The target was the PTS system mannose-specific IIA component from Hungatella.

Target sequence: MRHILIATHGRIASGLKSALKLFLNKADDITVIDAYVGEADENYERDLELFLGGMQEGDEAYIFTDIKAGSVNQKVMAALDGFDKRTVLVTNVNLPLLVGLLVEDDVKTPEEIKAMIEMAQPEVISLEELKKNHVYTTENDFF

Starting minibinder sequence: MDPDRLRVLLRILRYNYQARKKDISPAAIEAVRQAVSEAMAEHPDPDDSPQAVVQTALRILRERQ

Backbone model:
């Protein structure tokens, strides 16, 4: 069974889950950790332990964090030290990547994930070049 | 089915297929278009979800490998 955790500084994880519900039938099953919201700064470590401890033999996980080397990412990596279930950890997560990885129910291989990440990068859009090429008028009708 | 959500998912499907195959040619685009057309035909119920169509299209693309 696939388990999904999104863990972020602030309410980014809840926001990403909210957006994923627009596209994915099983998005309610996503576990979110909104770190550093509320009165206790460290209470999410128990939630992380419960997530990992709820996984059974043969289960797999995706875990997503917001900022590489940030405190949330570091605590997740520490919790995974010696963890015995197959887990894919992705950091610097964004919505296009999440939709692409989660539209199917299987856990993708590292090679597939790397290819999907390449297509999900933030981009600078030159409005001047788009006006010259008239790209806006044709792309939305492509399919 | 929500056409805007479908359009977003189909664009992501196309980009992921092109990246996975390392092939941005018109032939790769046409392969995706054909699989989507077939997937739409398998989902005539307007209540079918956009995700179901995309999952069907991905199955069709894998079967043609």
């Amino acid at each position: 069974m696939r388990h999904i955790l999104i863990a972020t500084h602030g309410r980014i994880a809840s926001g990403l889950k909210s957006a994923l519900k627009l596209f994915l039938n099983k998005a309610d099953d996503i576990t979110v950790i909104d770190a550093y919201v509320g009165e206790a700064d460290e209470n999410y470590e128990r939630d992380l332990e419960l997530f990992l401890g709820g996984m059974q033999e043969g289960d797999e996980a995706y875990i997503f964090t917001d900022i590489k080397a940030g405190s949330v990412n570091q605590k997740v990596m520490a919790a995974l030290d010696g963890f015995d279930k197959r887990t894919v950890l992705v950091t610097n997560v964004n919505l296009p990547l999440l939709v692409g990885l989660l539209v199917e129910d299987d856990v993708k291989t590292p090679e597939e994930i790397k290819a999907m990440i390449e297509m999900a990068q933030p981009e600078v859009i030159s409005l001047e070049e788009l006006k010259k090429n008239h790209v806006y008028t044709t792309e939305n009708d492509f399919f | 089915m929500d056409p805007d959500r479908l359009r977003v998912l189909l664009r992501i499907l196309r980009y992921n297929y092109q990246a996975r195959k390392k092939d941005i040619s018109p032939a790769a685009i046409e392969a995706v278009r054909q699989a989507v057309s077939e997937a739409m035909a398998e989902h005539p119920d307007p209540d079918d979800s956009p995700q179901a169509v995309v999952q069907t299209a991905l199955r069709i693309l894998r079967e043609r490998q």

All structures and mutational effects described here were predicted by computation, and none was measured in the laboratory.

## Design 1: Q51F

Q51F performed about as well in silico as the starting sequence, which served as the first reference. In binder helix 3, Q51 had rested against target L24 and V103 and hydrogen-bonded to the backbone of N25 and V103. Phenylalanine touched all three residues but could form neither bond. Gains elsewhere, including a salt bridge from binder R20 to target D106, may have offset the losses. The mutation was not retained.

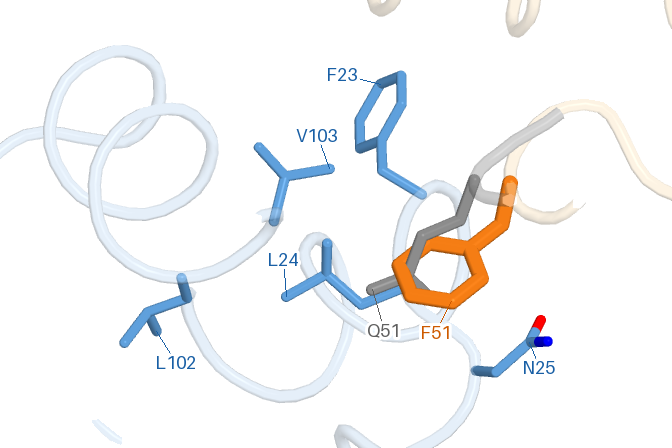
Q51F with target F23, L24, N25, L102 and V103, showing the old side chain in gray, the new one in orange and target residues in blue. The close-ups each come from a single predicted structure, whose polar contacts are dashed; the text goes by what most predictions agree on, which may be fewer bonds.

## Design 2: R20L

R20L outperformed the reference in silico and took its place. The arginine, in binder helix 1, had only grazed target A115, whereas leucine settled against target E112. Since leucine cannot pair with a charge, the benefit probably came from packing against the glutamate's aliphatic portion.

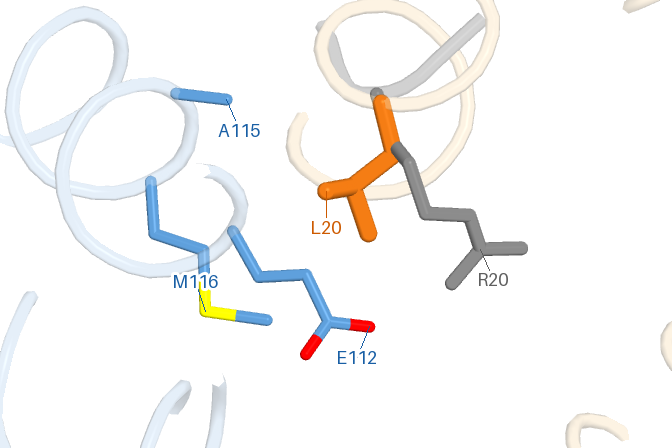
R20L with target E112, A115 and M116.

## Design 3: S49Y

With S49Y, the binder underperformed in silico, and serine was kept. This binder loop residue had hydrogen-bonded to target N25, while tyrosine found no lasting partner. The binder also shifted, losing the bond from its Q51 to the backbone of target V103, which suggested that a small polar group suited the loop better than a bulky ring.

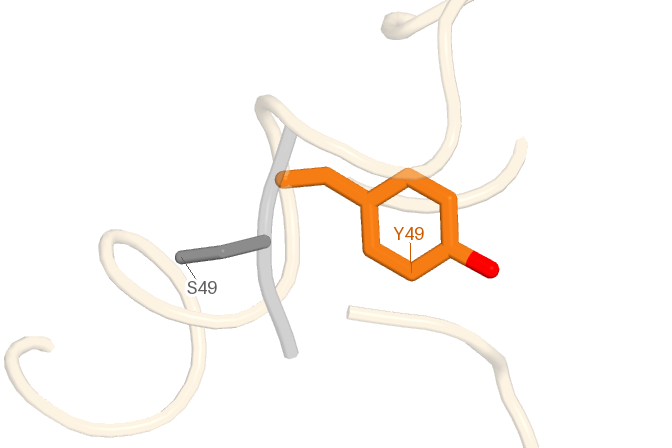
S49Y, with the old binder superimposed on the new pose and no target residue near enough to be drawn.

## Design 4: I24R

The I24R design outperformed the reference in silico, and the mutation was carried forward with R20L. Isoleucine, in a binder loop, had made no consistent contact with the target, and arginine only brushed target M119. So marginal a contact did not explain the improvement.

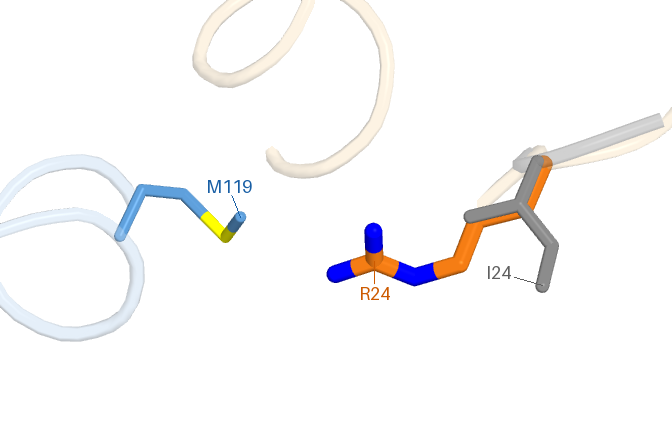
I24R with target M119.

## Design 5: L58F

L58F underperformed by a wide margin in silico and was discarded. In binder helix 3, L58 had lain against target E104. The variant could not be placed reliably on the target, leaving its contacts unknown, but a rigid aromatic ring may have been too large for the space leucine occupied.

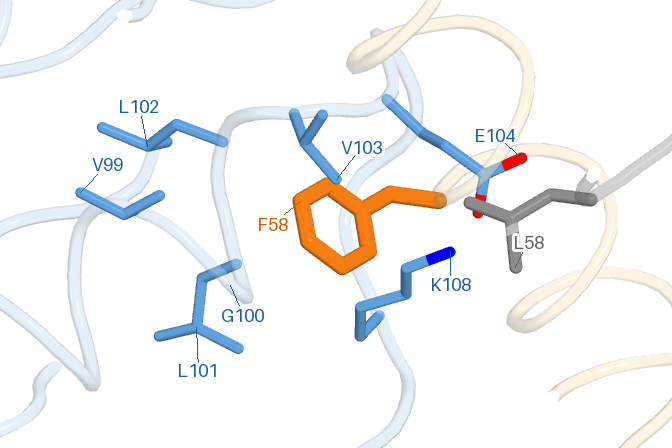
L58F superimposed on the reference pose, with target V99 through E104 and K108.

## Design 6: L9W/R14M

The double mutation L9W/R14M, in binder helix 1, greatly underperformed the reference in silico and was not kept. Tryptophan extended the contacts of position 9 from target F23 to V99 and V103, while position 14 exchanged target F143 for F142. Binder R5 meanwhile lost its packing against target F23. Crowding by the indole ring was one possible cause, although the effects of the two mutations could not be separated.

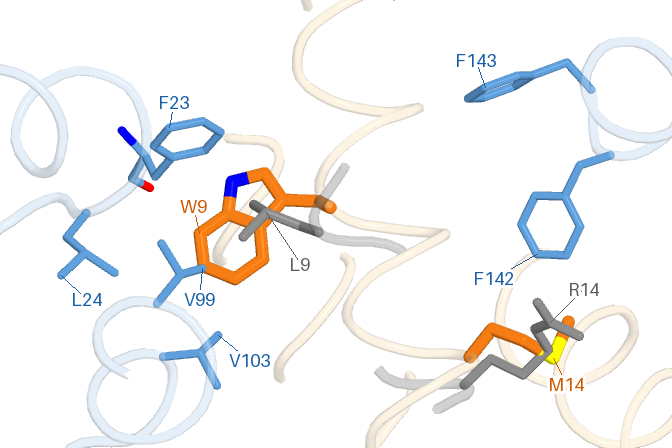
L9W/R14M with target F23, L24, V99, V103, F142 and F143.

## Design 7: N16G

N16G severely underperformed in silico, so asparagine remained. In binder helix 1, N16 had rested on target M116, and the glycine variant yielded no dependable model of the complex. Glycine removes the side chain and tends to destabilize helices, and either effect could have contributed.

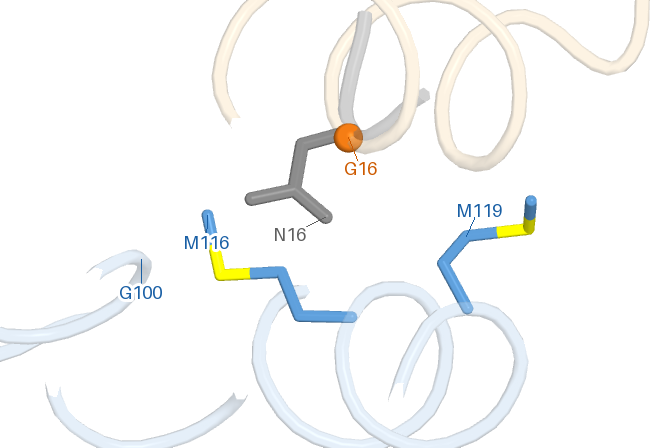
N16G superimposed on the reference pose, with target G100, M116 and M119.

## Design 8: I12V

The binder carrying I12V underperformed the reference in silico and was set aside. Both side chains reached target V99 from binder helix 1. Further along that helix, A19 lost contact with target M119, while N16 gained a hydrogen bond to the backbone of target G100. Valine, one carbon smaller, probably filled this hydrophobic site less completely.

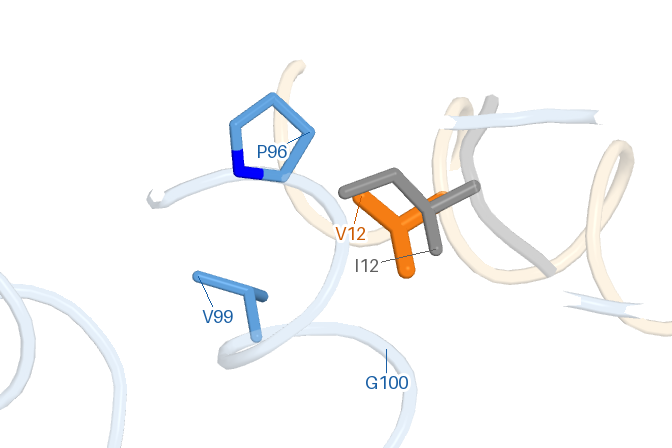
I12V with target P96, V99 and G100.

## Design 9: R14L

R14L left performance in silico essentially unchanged and was not adopted. Leucine lay against target F143, as arginine had, suggesting that this contact from binder helix 1 did not depend on a positive charge.

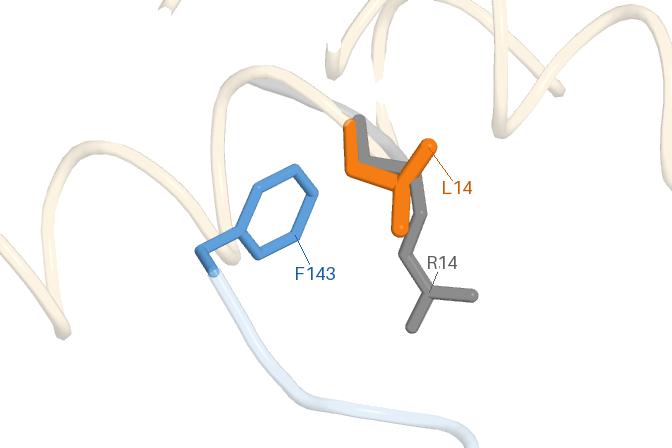
R14L with target F143.

## Design 10: R33V

R33V underperformed in silico, and the reference stood. From binder helix 2, the long arginine had packed against target F142, whereas valine scarcely reached the neighboring F143. Binder R62 also came close to the like charge of target K108. Reduced packing against the target's terminal aromatic residues was a plausible cause, perhaps compounded by this repulsion.

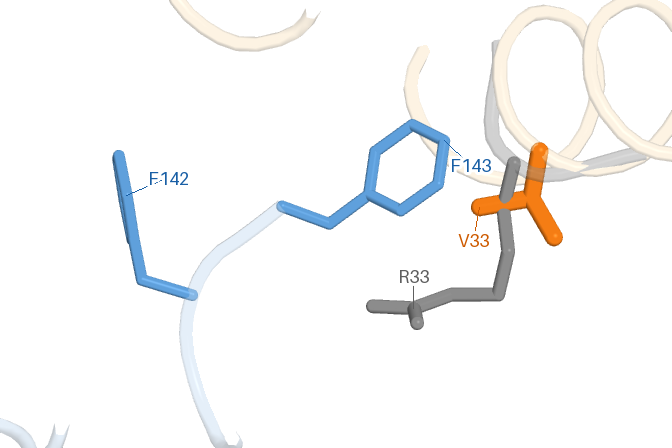
R33V with target F142 and F143.

## Design 11: S49H/Q55Y

Introduced together, S49H/Q55Y underperformed heavily in silico and were dropped. Binder S49, in the loop, had hydrogen-bonded to target N25, and binder Q55, in helix 3, to the backbone of target V103. With rings at both positions, no reliable arrangement of the complex emerged. Disruption of these bonds may have been responsible, but the decline could not be assigned to either mutation alone.

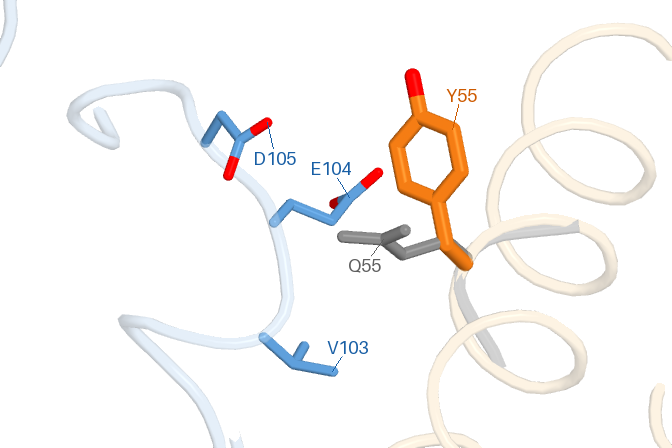
Q55Y superimposed on the reference pose, with target V103, E104 and D105.

## Design 12: R14L/Q51E

R14L/Q51E roughly matched the reference in silico and did not replace it. Binder position 14 moved from target F143 to F142. Glutamate at position 51 preserved the contact with target L24 and the bond to the N25 backbone, but lost the bond to V103, consistent with its lack of an amide donor. Among other changes, binder N16 left target M116 and formed hydrogen bonds with target E104 and the G100 backbone, which may have compensated.

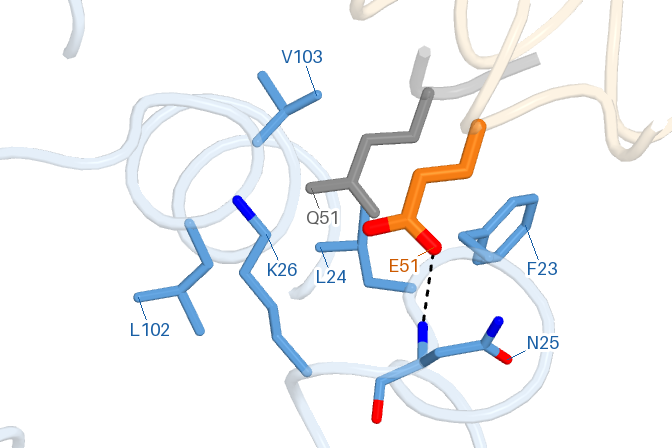
Q51E with target F23, L24, N25, K26, L102 and V103.

## Design 13: L9M/L10V

L9M/L10V outperformed the reference in silico, and both mutations in binder helix 1 were carried forward. Methionine kept leucine's contact with target F23 and also reached V99 and V103. Valine met target F142, where L10 had lacked a stable partner. In addition, binder I12 and Q55 gained packing against target P96 and V103, respectively. Broader hydrophobic coverage probably underlay the gain, though neither mutation was tested alone.

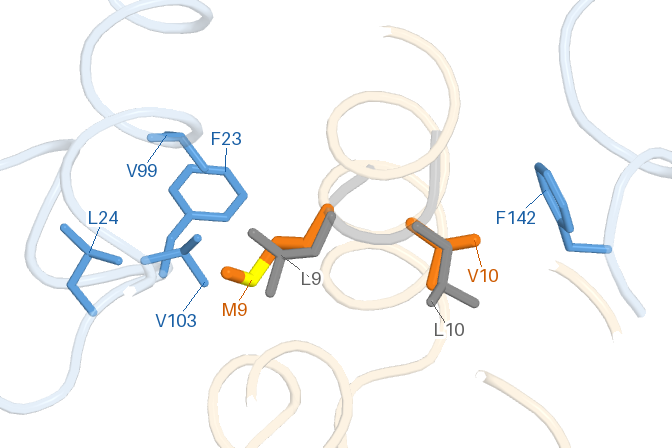
L9M/L10V with target F23, L24, V99, V103 and F142.

## Design 14: V32N

V32N markedly underperformed the new reference in silico and was rejected. V32, in binder helix 2, had no persistent target contact in that reference, and the variant's placement was uncertain, so the contacts offered no explanation. A polar side chain here might have disturbed the binder's own fold.

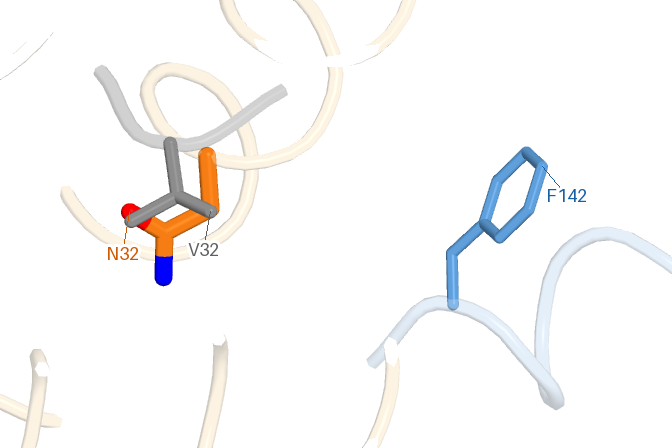
V32N with target F142.

## Design 15: R62M

With R62M, the design underperformed sharply in silico, and arginine was retained. R62, in binder helix 3, had formed a salt bridge with target E104. Methionine offers a long side chain without the charge, and losing this ion pair may explain why the variant could not be positioned with confidence.

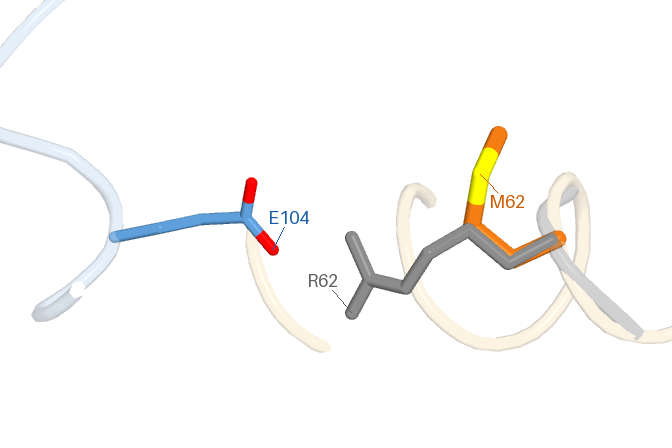
R62M superimposed on the reference pose, with target E104.

## Design 16: N16R

N16R underperformed the reference in silico and was not taken further. Arginine maintained the contact with target M116 while adding a salt bridge to E104 and a hydrogen bond to the G100 backbone. Earlier in binder helix 1, however, R5 lost its bond to the backbone of target L22, and M9 and I12 parted from target V99 and P96, respectively. Accommodating the longer side chain appeared to cost more along the helix than it returned locally.

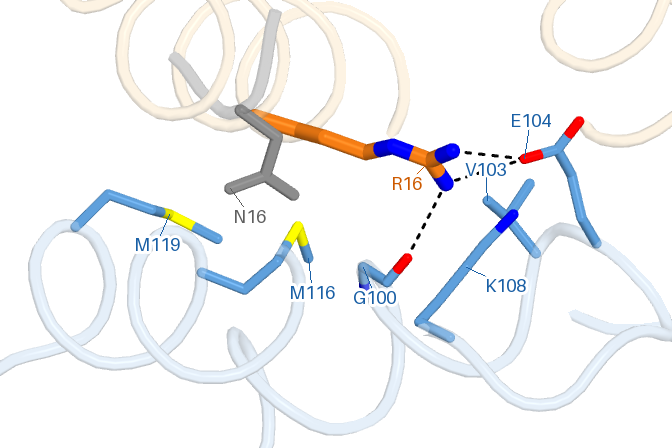
N16R with target G100, V103, E104, K108, M116 and M119.

## Design 17: R62Y

The R62Y design greatly underperformed in silico and left the reference unchanged. Like methionine, tyrosine could not reproduce the salt bridge to target E104, and it gave no trustworthy pose. Similar results with a flexible and an aromatic replacement pointed to positive charge as the likely requirement.

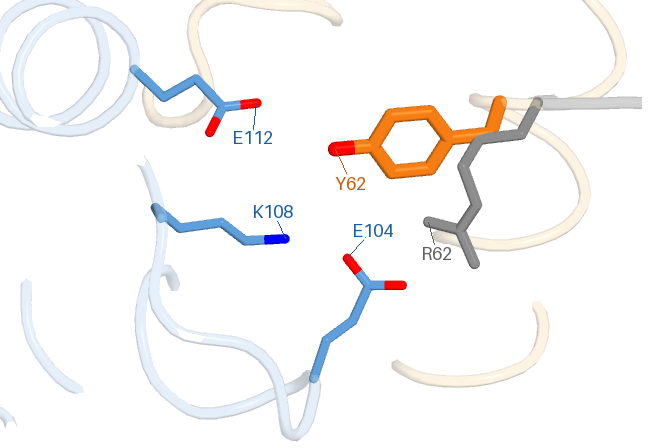
R62Y superimposed on the reference pose, with target E104, K108 and E112.

## Design 18: R5I

R5I outperformed the reference in silico and was adopted. Near the start of binder helix 1, arginine had lain against target L22 and F23 and hydrogen-bonded to the L22 backbone. Isoleucine gave up the bond but kept both packing contacts, suggesting that a branched hydrocarbon suited this nonpolar patch better than a flexible, charged side chain.

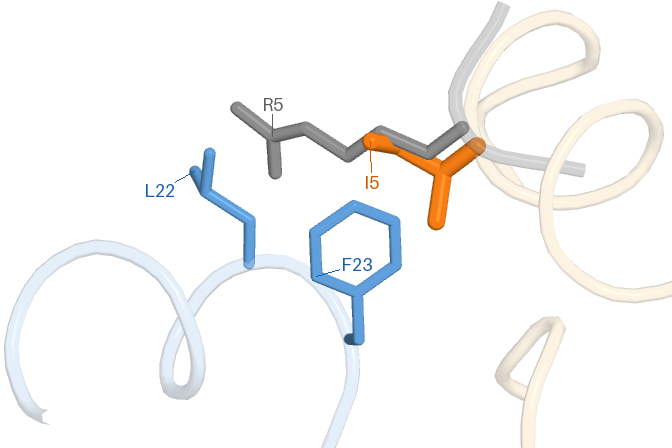
R5I with target L22 and F23.

## Design 19: M9Q

M9Q underperformed by a large margin in silico, so methionine stayed. Glutamine still touched target F23 and hydrogen-bonded to its backbone, but no longer reached V99 or V103. Binder I5 and I12 also lost contact with target L22 and P96, respectively. New hydrogen bonds, here and elsewhere, apparently could not make up for placing a polar amide in a hydrophobic site.

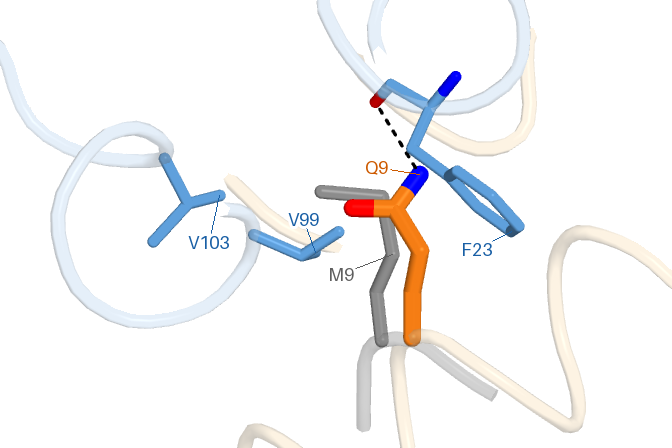
M9Q with target F23, V99 and V103.

## The resulting design and the target's preferences

The best design overall was design 18, which carried R5I/L9M/L10V/R20L/I24R. It far outperformed the starting sequence in silico, and its interface was predicted with confidence.

Its sequence was: MDPDILRVMVRILRYNYQALKKDRSPAAIEAVRQAVSEAMAEHPDPDDSPQAVVQTALRILRERQ

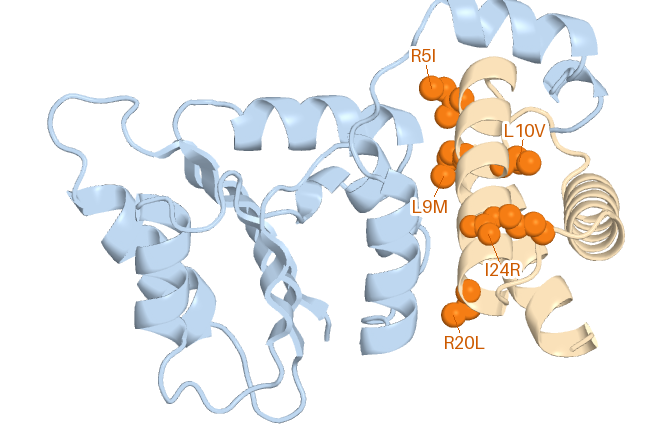
The whole final complex, with the target in pale blue, the binder in pale orange and the side chains of R5I/L9M/L10V/R20L/I24R as orange spheres.

The predictions favored a largely hydrophobic face on binder helix 1, where I5, V8, M9 and I12 covered target L22, F23, P96, V99 and V103. Further along, binder Y15, N16, A19 and L20 met target E112, A115, M116 and M119, with asparagine preferred to glycine or arginine at position 16. Binder V10, R33 and V36 gathered around target F143. Arginine at binder position 24 and valine at 32 were also favored, for reasons the contacts did not reveal.

Polar interactions complemented this packing. Binder S49 hydrogen-bonded to target N25, binder Q51 and Q55 bonded to the target backbone, and binder R62 paired with target E104, against which binder L58 rested. Position 51 tolerated other side chains, and position 14 accepted leucine.

The predictions disfavored glutamine at binder position 9, asparagine at 32, shorter side chains at 12 and 33, aromatic rings at 49 and 58, and loss of the positive charge at 62. Overall, they favored nonpolar side chains sized to the patch around target F23 and V99, together with the salt bridge from binder R62, over extra polar bonds gained at the expense of that packing.